Mutating a nanobody against a plant serine/threonine-protein phosphatase

Target sequence: MKKIFGAKKSKDAIQDATSQINKRGESVDEKIKAMDEELERYKEQIRKARPGPSQEAIKARALRLLKHRRLYEEQRNMLKDAKQAMSAMKAANKEMSSRG

Starting nanobody: QVQLQESGGGLVQAGGSLRLSCAASGSSISKYNMGWYRQAPGKQRELVAVIVFLFTGYADSVKGRFTISRDNAKNTVYLQMDSLRPEDTAVYYCNAQRFSSPDENYWGQGTQVTVSS

Computed backbone of the complex, before any changes:
Amino acid sequence: MKKIFGAKKSKDAIQDATSQINKRGESVDEKIKAMDEELERYKEQIRKARPGPSQEAIKARALRLLKHRRLYEEQRNMLKDAKQAMSAMKAANKEMSSRG
Amino acid sequence: QVQLQESGGGLVQAGGSLRLSCAASGSSISKYNMGWYRQAPGKQRELVAVIVFLFTGYADSVKGRFTISRDNAKNTVYLQMDSLRPEDTAVYYCNAQRFSSPDENYWGQGTQVTVSS
Repeated sequence: MKKIFGAKKSKDAIQDATSQINKRGESVDEKIKAMDEELERYKEQIRKARPGPSQEAIKARALRLLKHRRLYEEQRNMLKDAKQAMSAMKAANKEMSSRG
Repeated sequence: QVQLQESGGGLVQAGGSLRLSCAASGSSISKYNMGWYRQAPGKQRELVAVIVFLFTGYADSVKGRFTISRDNAKNTVYLQMDSLRPEDTAVYYCNAQRFSSPDENYWGQGTQVTVSS
């Protein structure tokens, strides 16, 4: 079956919202990856440090990064829910398109 | 169980503006994905604007001219329509789809928008 590329084809509202959700998801995933790489470096520094004020300072920095990462994790979860909502709307619209 | 009632339609000159309202009752709109659809005579119903969580989406034909918004305190969804064109002439319908049960779809009765050239 041959699909006519570009003819009368325009982005609908669901595609528009989905594109924004996907773009945001890629940005969030990149940030989480970067934070995970930094957390691995902190874990190594903590493992090598002697107990004391220096080690506690490194732990405090790692904890702040973990709290920051949690905010991005919450965004990622919300984006997953938004994607599911868009899929459901698309399915519902396809069912309605068979009626005038 | 949500009931939807559209208002704000009418006859407007090309280039003009209208604001449609969709008043909801029976349940909070905060539980729903909200959308505006339109149907011109002889055409299939088209989704023109949607609001889901923090995200909005628009059909290319209306992007930059139409704005969907909601006011949870008034339990109302709006469609601000600017720079109206004759091809925007249609019956406009408000739709609510439940987050937790996507097969729960509710529709208003529609409001006519007529754009004269």

The target sequence comes from a serine/threonine-protein phosphatase of flowering plants (Mesangiospermae). Residues are numbered sequentially along each chain, without an antibody numbering scheme. All structures and binding outcomes here are computed predictions, not measurements.

The site is helical and rich in alanine and methionine. In the nanobody's CDR2, V50, V52, F53 and F55 cover a largely nonpolar surface that includes target A13, I21, M78, L79, A82, M86 and M89. In CDR3, Q97 meets target M89 and P102 meets target A88. From the framework, Y37 hydrogen-bonds to target N93 and K63 forms a salt bridge with target D16. Each candidate is one mutation of the incumbent, the best nanobody so far, and is compared with it.

1. Q97W, in CDR3, is predicted to impair binding severely. The glutamine rests against target M89, whereas the tryptophan variant cannot be placed on the target with confidence. A plausible reading is that a rigid indole is too bulky for a space that suits a slender, flexible side chain. The starting design remains the incumbent.

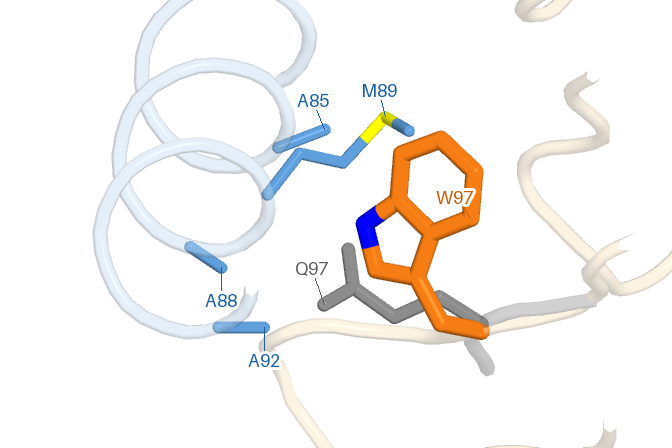
Q97W laid onto the earlier design's pose beside target A85, A88, M89 and A92, with the old side chain gray, the new one orange and target residues blue. Here and below, any dashes link polar atoms that lie close in one sampled model; the text follows the consensus of the predictions, so the two can differ.

2. With F55L, in CDR2, predicted affinity falls sharply. The phenyl ring spans target Q20, I21, M78 and L79, linking two stretches far apart in sequence. The leucine variant yields no reliable binding geometry. Leucine is also hydrophobic, so the ring's reach or flat shape probably matters. F55 stays.

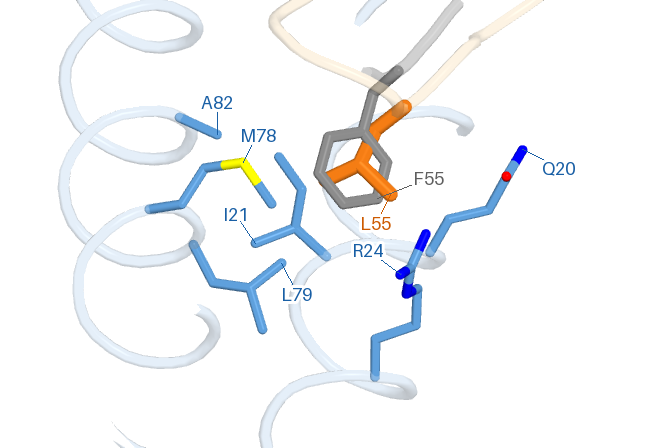
F55L with target Q20, I21, R24, M78, L79 and A82.

3. P102A, in CDR3, is predicted to improve binding. Proline lies against target A88, while alanine settles on target A91 and A92, about a helical turn farther along. Removing proline's backbone constraint may let the loop sit more comfortably on this surface of small side chains. This candidate becomes the incumbent.

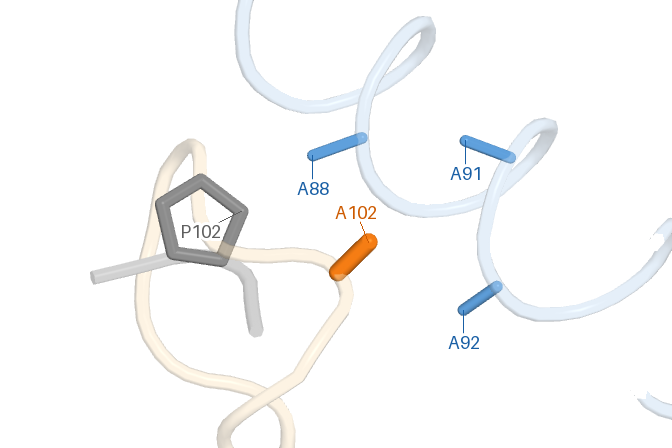
P102A with target A88, A91 and A92.

4. V52W, in CDR2, comes out far behind in the prediction. Valine makes a compact nonpolar contact with target M86, and with tryptophan no dependable complex emerges. Extra hydrophobic surface helps only where there is room to bury it, and here there seems to be too little. The mutation is dropped.

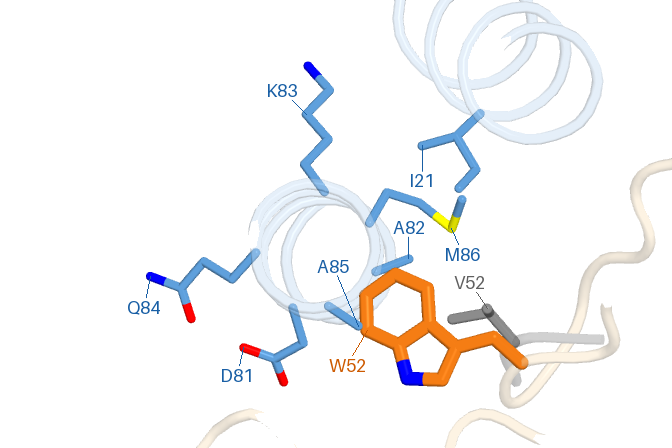
V52W laid onto the earlier design's pose, near target I21, A82, A85 and M86.

5. F99R, in CDR3, leaves predicted affinity about the same. Phenylalanine only grazes target A85, and arginine finds no lasting partner. Nanobody A102 also loses its contact with target A92. Position 99 appears peripheral in this design, which would explain why so large a chemical change matters so little. The incumbent stands.

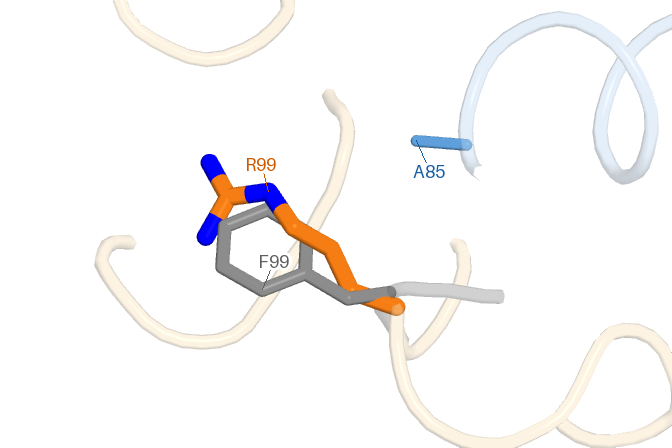
F99R with target A85.

6. N33A, in CDR1, is predicted to bind better. Asparagine presses against target M89, while alanine only brushes target A85, M86 and M89. The gains lie elsewhere: nanobody R45 reaches target M96, V50 reaches target M86 and V52 reaches target A82. In exchange, F55 leaves target M78, K63 stops packing against target D16, and Q97 loses a hydrogen bond to the backbone of target A88. Trimming a polar amide beside the methionines may let the neighboring valines settle closer. The incumbent now carries N33A and P102A.

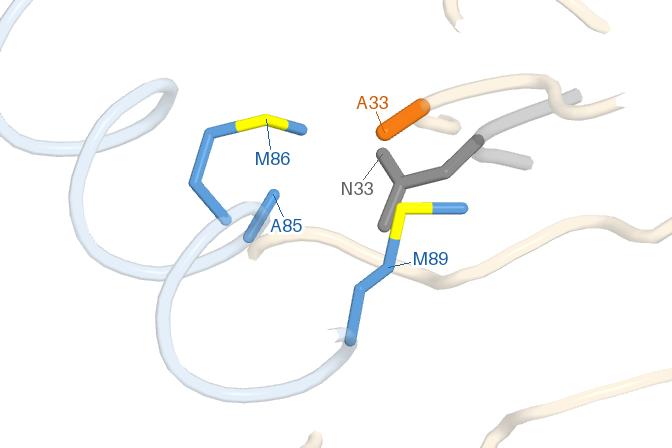
N33A with target A85, M86 and M89.

7. F55L, tried on this new incumbent, is predicted to bind worse. The ring here touches target Q20, I21, R24 and L79, of which leucine keeps only I21. A new contact between framework L47 and target M89 evidently does not compensate. The smaller side chain seems unable to bridge the two helical stretches, and F55 is retained.

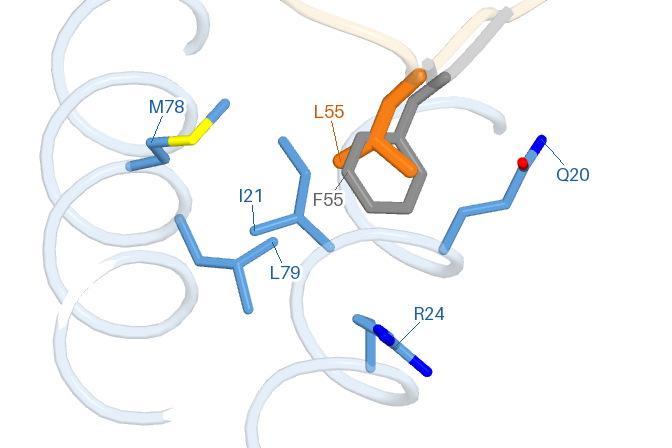
F55L with target Q20, I21, R24, M78 and L79.

8. When V52W is repeated, predicted affinity decreases greatly. Valine now fits against both target A82 and M86, and the tryptophan variant again has no trustworthy placement. The same result in two backgrounds strengthens the inference that space is tight here. V52 stays.

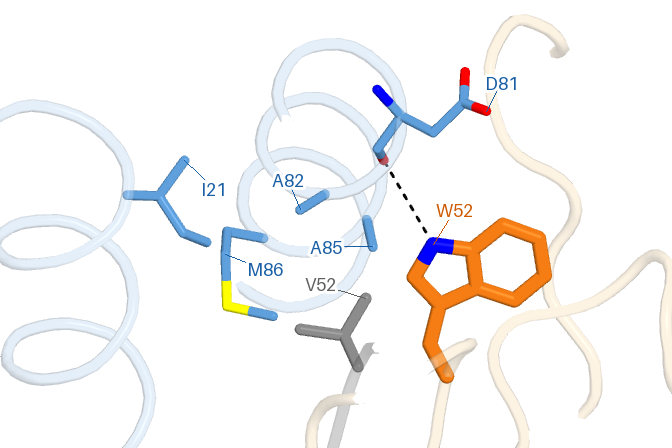
V52W with target I21, D81, A82, A85 and M86.

9. F99R, now alongside N33A, comes out ahead in the prediction. In this incumbent phenylalanine lies against target D81 and A85, whereas arginine only skims target Q84 and A88. Nanobody L47 gains contact with target M89, and Q97 recovers its hydrogen bond to the backbone of target A88. Arginine forms no salt bridge, so the benefit may be indirect, through the seating of the loop. Compare candidate 5, where the same mutation was neutral without N33A: an effect can depend on the rest of the design. F99R joins the incumbent.

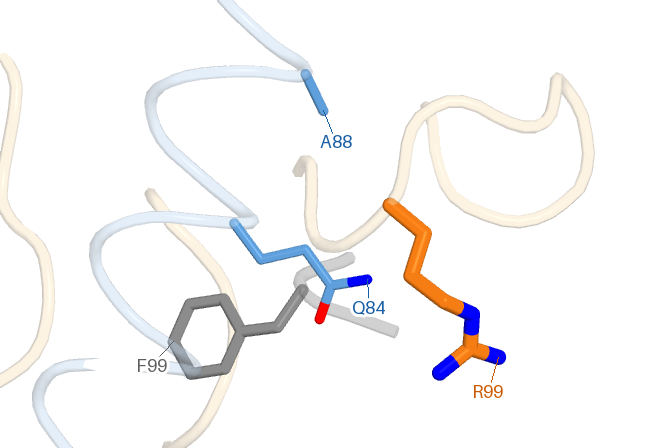
F99R with target Q84 and A88, the previous nanobody laid onto the new pose.

10. Y58N, in CDR2, is predicted to bind about as well as the incumbent. Tyrosine's backbone hydrogen bond to target D16 gives way to faint contacts between asparagine and target D12, A13 and D16. Neither the ring nor that bond seems decisive. The mutation is not carried forward.

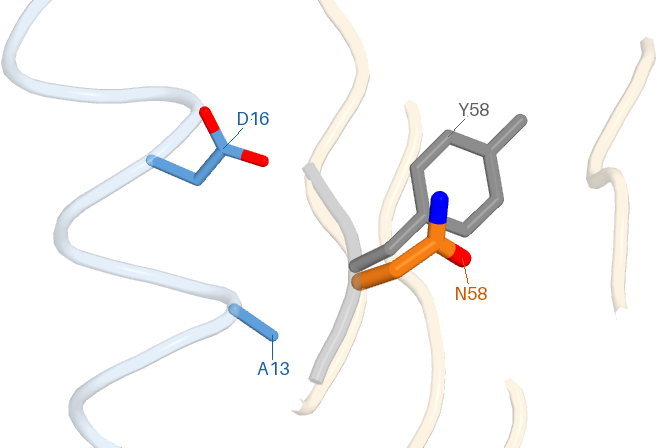
Y58N with target A13 and D16.

11. With Q97W on the current incumbent, predicted affinity falls steeply. Tryptophan keeps glutamine's contacts with target A88 and M89 and adds target A92, but loses the hydrogen bond to the A88 backbone. In the framework, Y37 gains contact with target M96, and D60 gains a backbone hydrogen bond with target K11. Added contacts therefore need not make a better design. Taken with candidate 1, this suggests that the indole fits poorly where the slimmer amide can both pack and hydrogen-bond. Q97 stays.

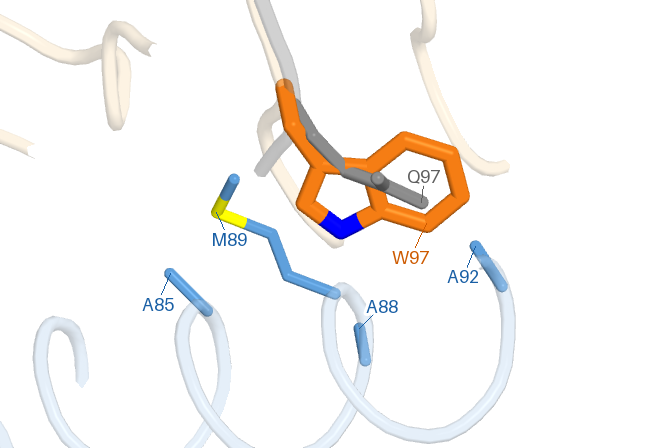
Q97W with target A85, A88, M89 and A92.

12. G35E, in CDR1, is predicted to bind far worse. Glycine scarcely reaches target M89. Glutamate does pack against it, but nanobody Y37 loses both its hydrogen bond and its packing with target N93, and V50 loses target M86. A carboxylate is a poor partner for methionine, and the added volume probably displaces its neighbors' contacts. The incumbent keeps glycine.

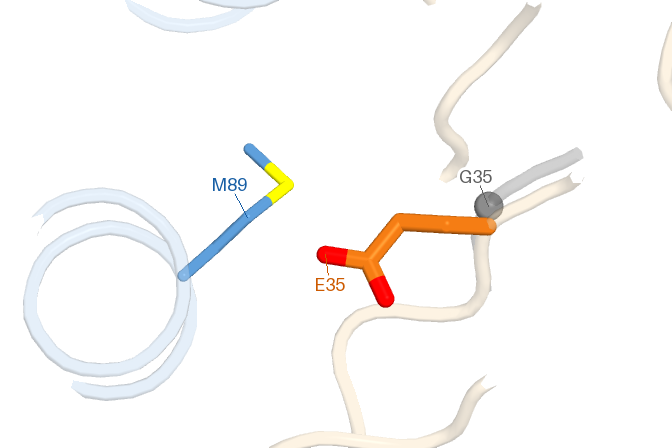
G35E with target M89.

13. G57H, in CDR2, is predicted to impair binding greatly. Glycine sits lightly against target A13, D16 and A17. The histidine variant's position on the target is too uncertain for its contacts to be read. The likely difficulty is that a ring does not fit so near the helix, although the loop may also need glycine's backbone freedom. The candidate is set aside.

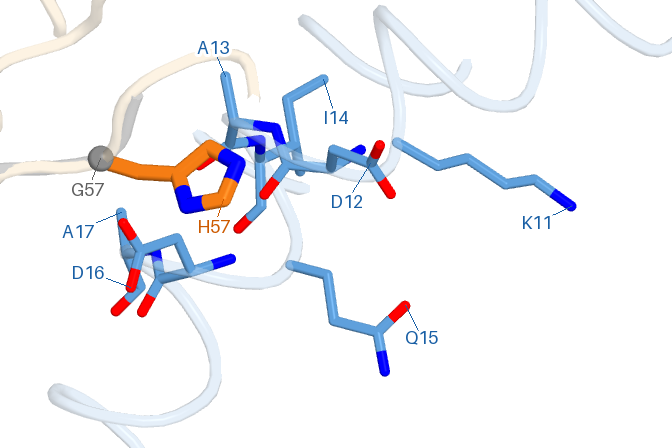
G57H laid onto the earlier design's pose, beside target residues K11 through A17.

14. T56M, in CDR2, comes out roughly level in the prediction. Threonine and methionine make the same backbone hydrogen bond to target Q20. A main-chain interaction can survive a change of side chain, which probably explains the tolerance. The incumbent keeps T56.

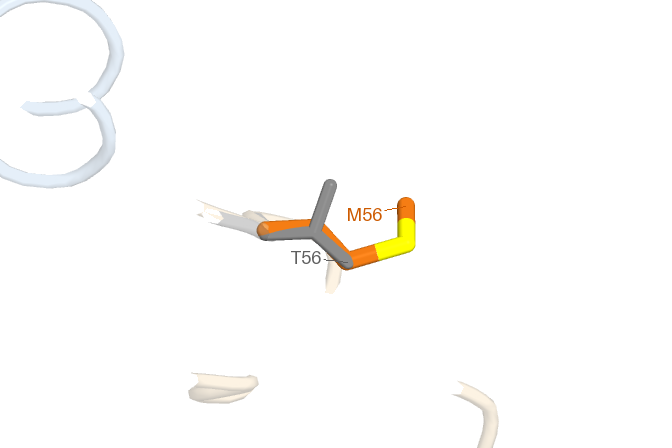
T56M, with no target residue near enough to be drawn.

15. With F55Q, predicted affinity decreases. Glutamine holds on to target Q20 and I21 but gives up the ring's contacts with target R24 and L79. Nearby, nanobody F53 leaves target D81 and A82 and picks up L79. In CDR3, Q97 moves its hydrogen bond from the backbone of target A88 to that of M89, and R99 settles against target A88. Neither a polar nor an aliphatic replacement reproduces the span of phenylalanine, which points to the ring's shape as the useful feature. F55 stays.

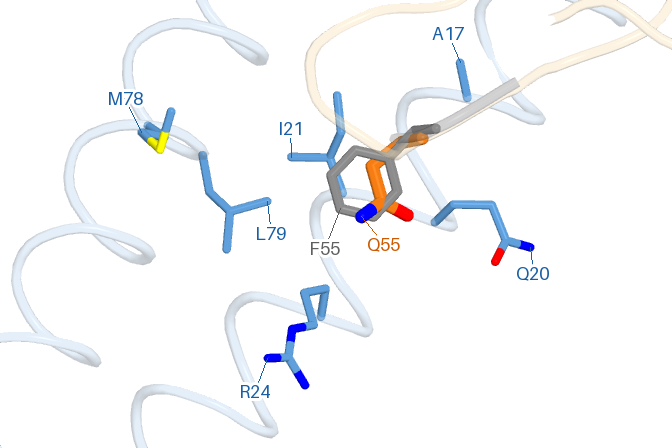
F55Q with target A17, Q20, I21, R24, M78 and L79.

16. R98E, in CDR3, leaves predicted affinity essentially unchanged. Arginine has only glancing contact with target Q84 and A85, as glutamate does with target A88. Nanobody R99 gains packing and a backbone hydrogen bond with target A85, and A102 gains contact with target A88, while Q97 loses its hydrogen bond there. These shifts may cancel, and tolerance of a charge reversal suggests that charge at position 98 matters little. The mutation is not kept.

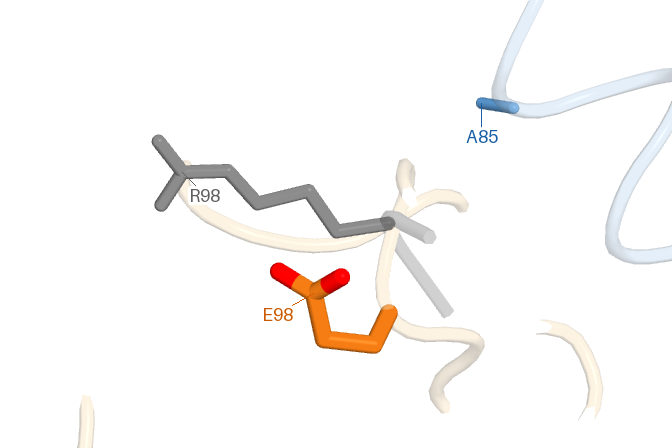
R98E with target A85.

The best design overall is candidate 9, which carries N33A, F99R and P102A. It is predicted to bind far better than the starting nanobody, and its interface is modelled with moderate confidence.

Final nanobody: QVQLQESGGGLVQAGGSLRLSCAASGSSISKYAMGWYRQAPGKQRELVAVIVFLFTGYADSVKGRFTISRDNAKNTVYLQMDSLRPEDTAVYYCNAQRRSSADENYWGQGTQVTVSS

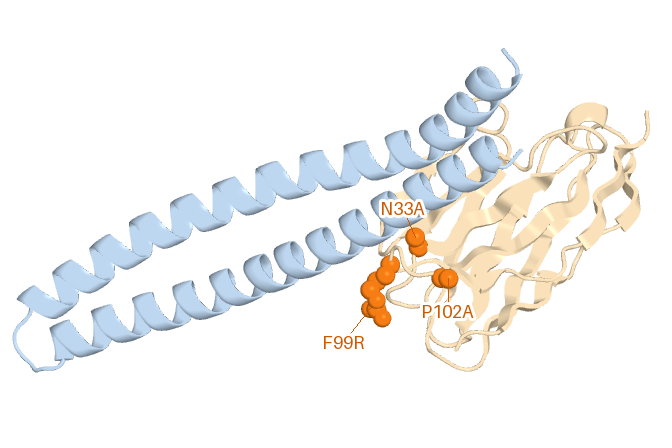
The final complex, with the target pale blue, the nanobody pale orange and the side chains changed by N33A, F99R and P102A as orange spheres.

Against this target, the predictions favor a close, largely nonpolar fit to the helices, centered on the nanobody's CDR2. Position 55 does best with phenylalanine, whose ring bridges target Q20, I21, R24 and L79. Beside it, F53 covers target M78, D81 and A82, while compact V50 and V52 meet target M86. In CDR3, position 97 favors glutamine, which packs against target A88 and M89 and hydrogen-bonds to the backbone. The framework adds Y37 at target N93, R45 at target M96, L47 at target A13, I14 and M89, and K63 at target D16, although these positions, like 50 and 53, were never varied.

The predictions also favor small residues near the helices: alanine at nanobody position 33 and glycine at 35 and 57. Alanine at 102 and, once A33 is present, arginine at 99 are preferred, perhaps for how they seat CDR3, since neither is a main contact in the final complex. Positions 56, 58 and 98 tolerate the replacements tried. The changes to avoid are tryptophan at 52 or 97, a bulky or charged side chain at 35 or 57, and loss of the ring at 55.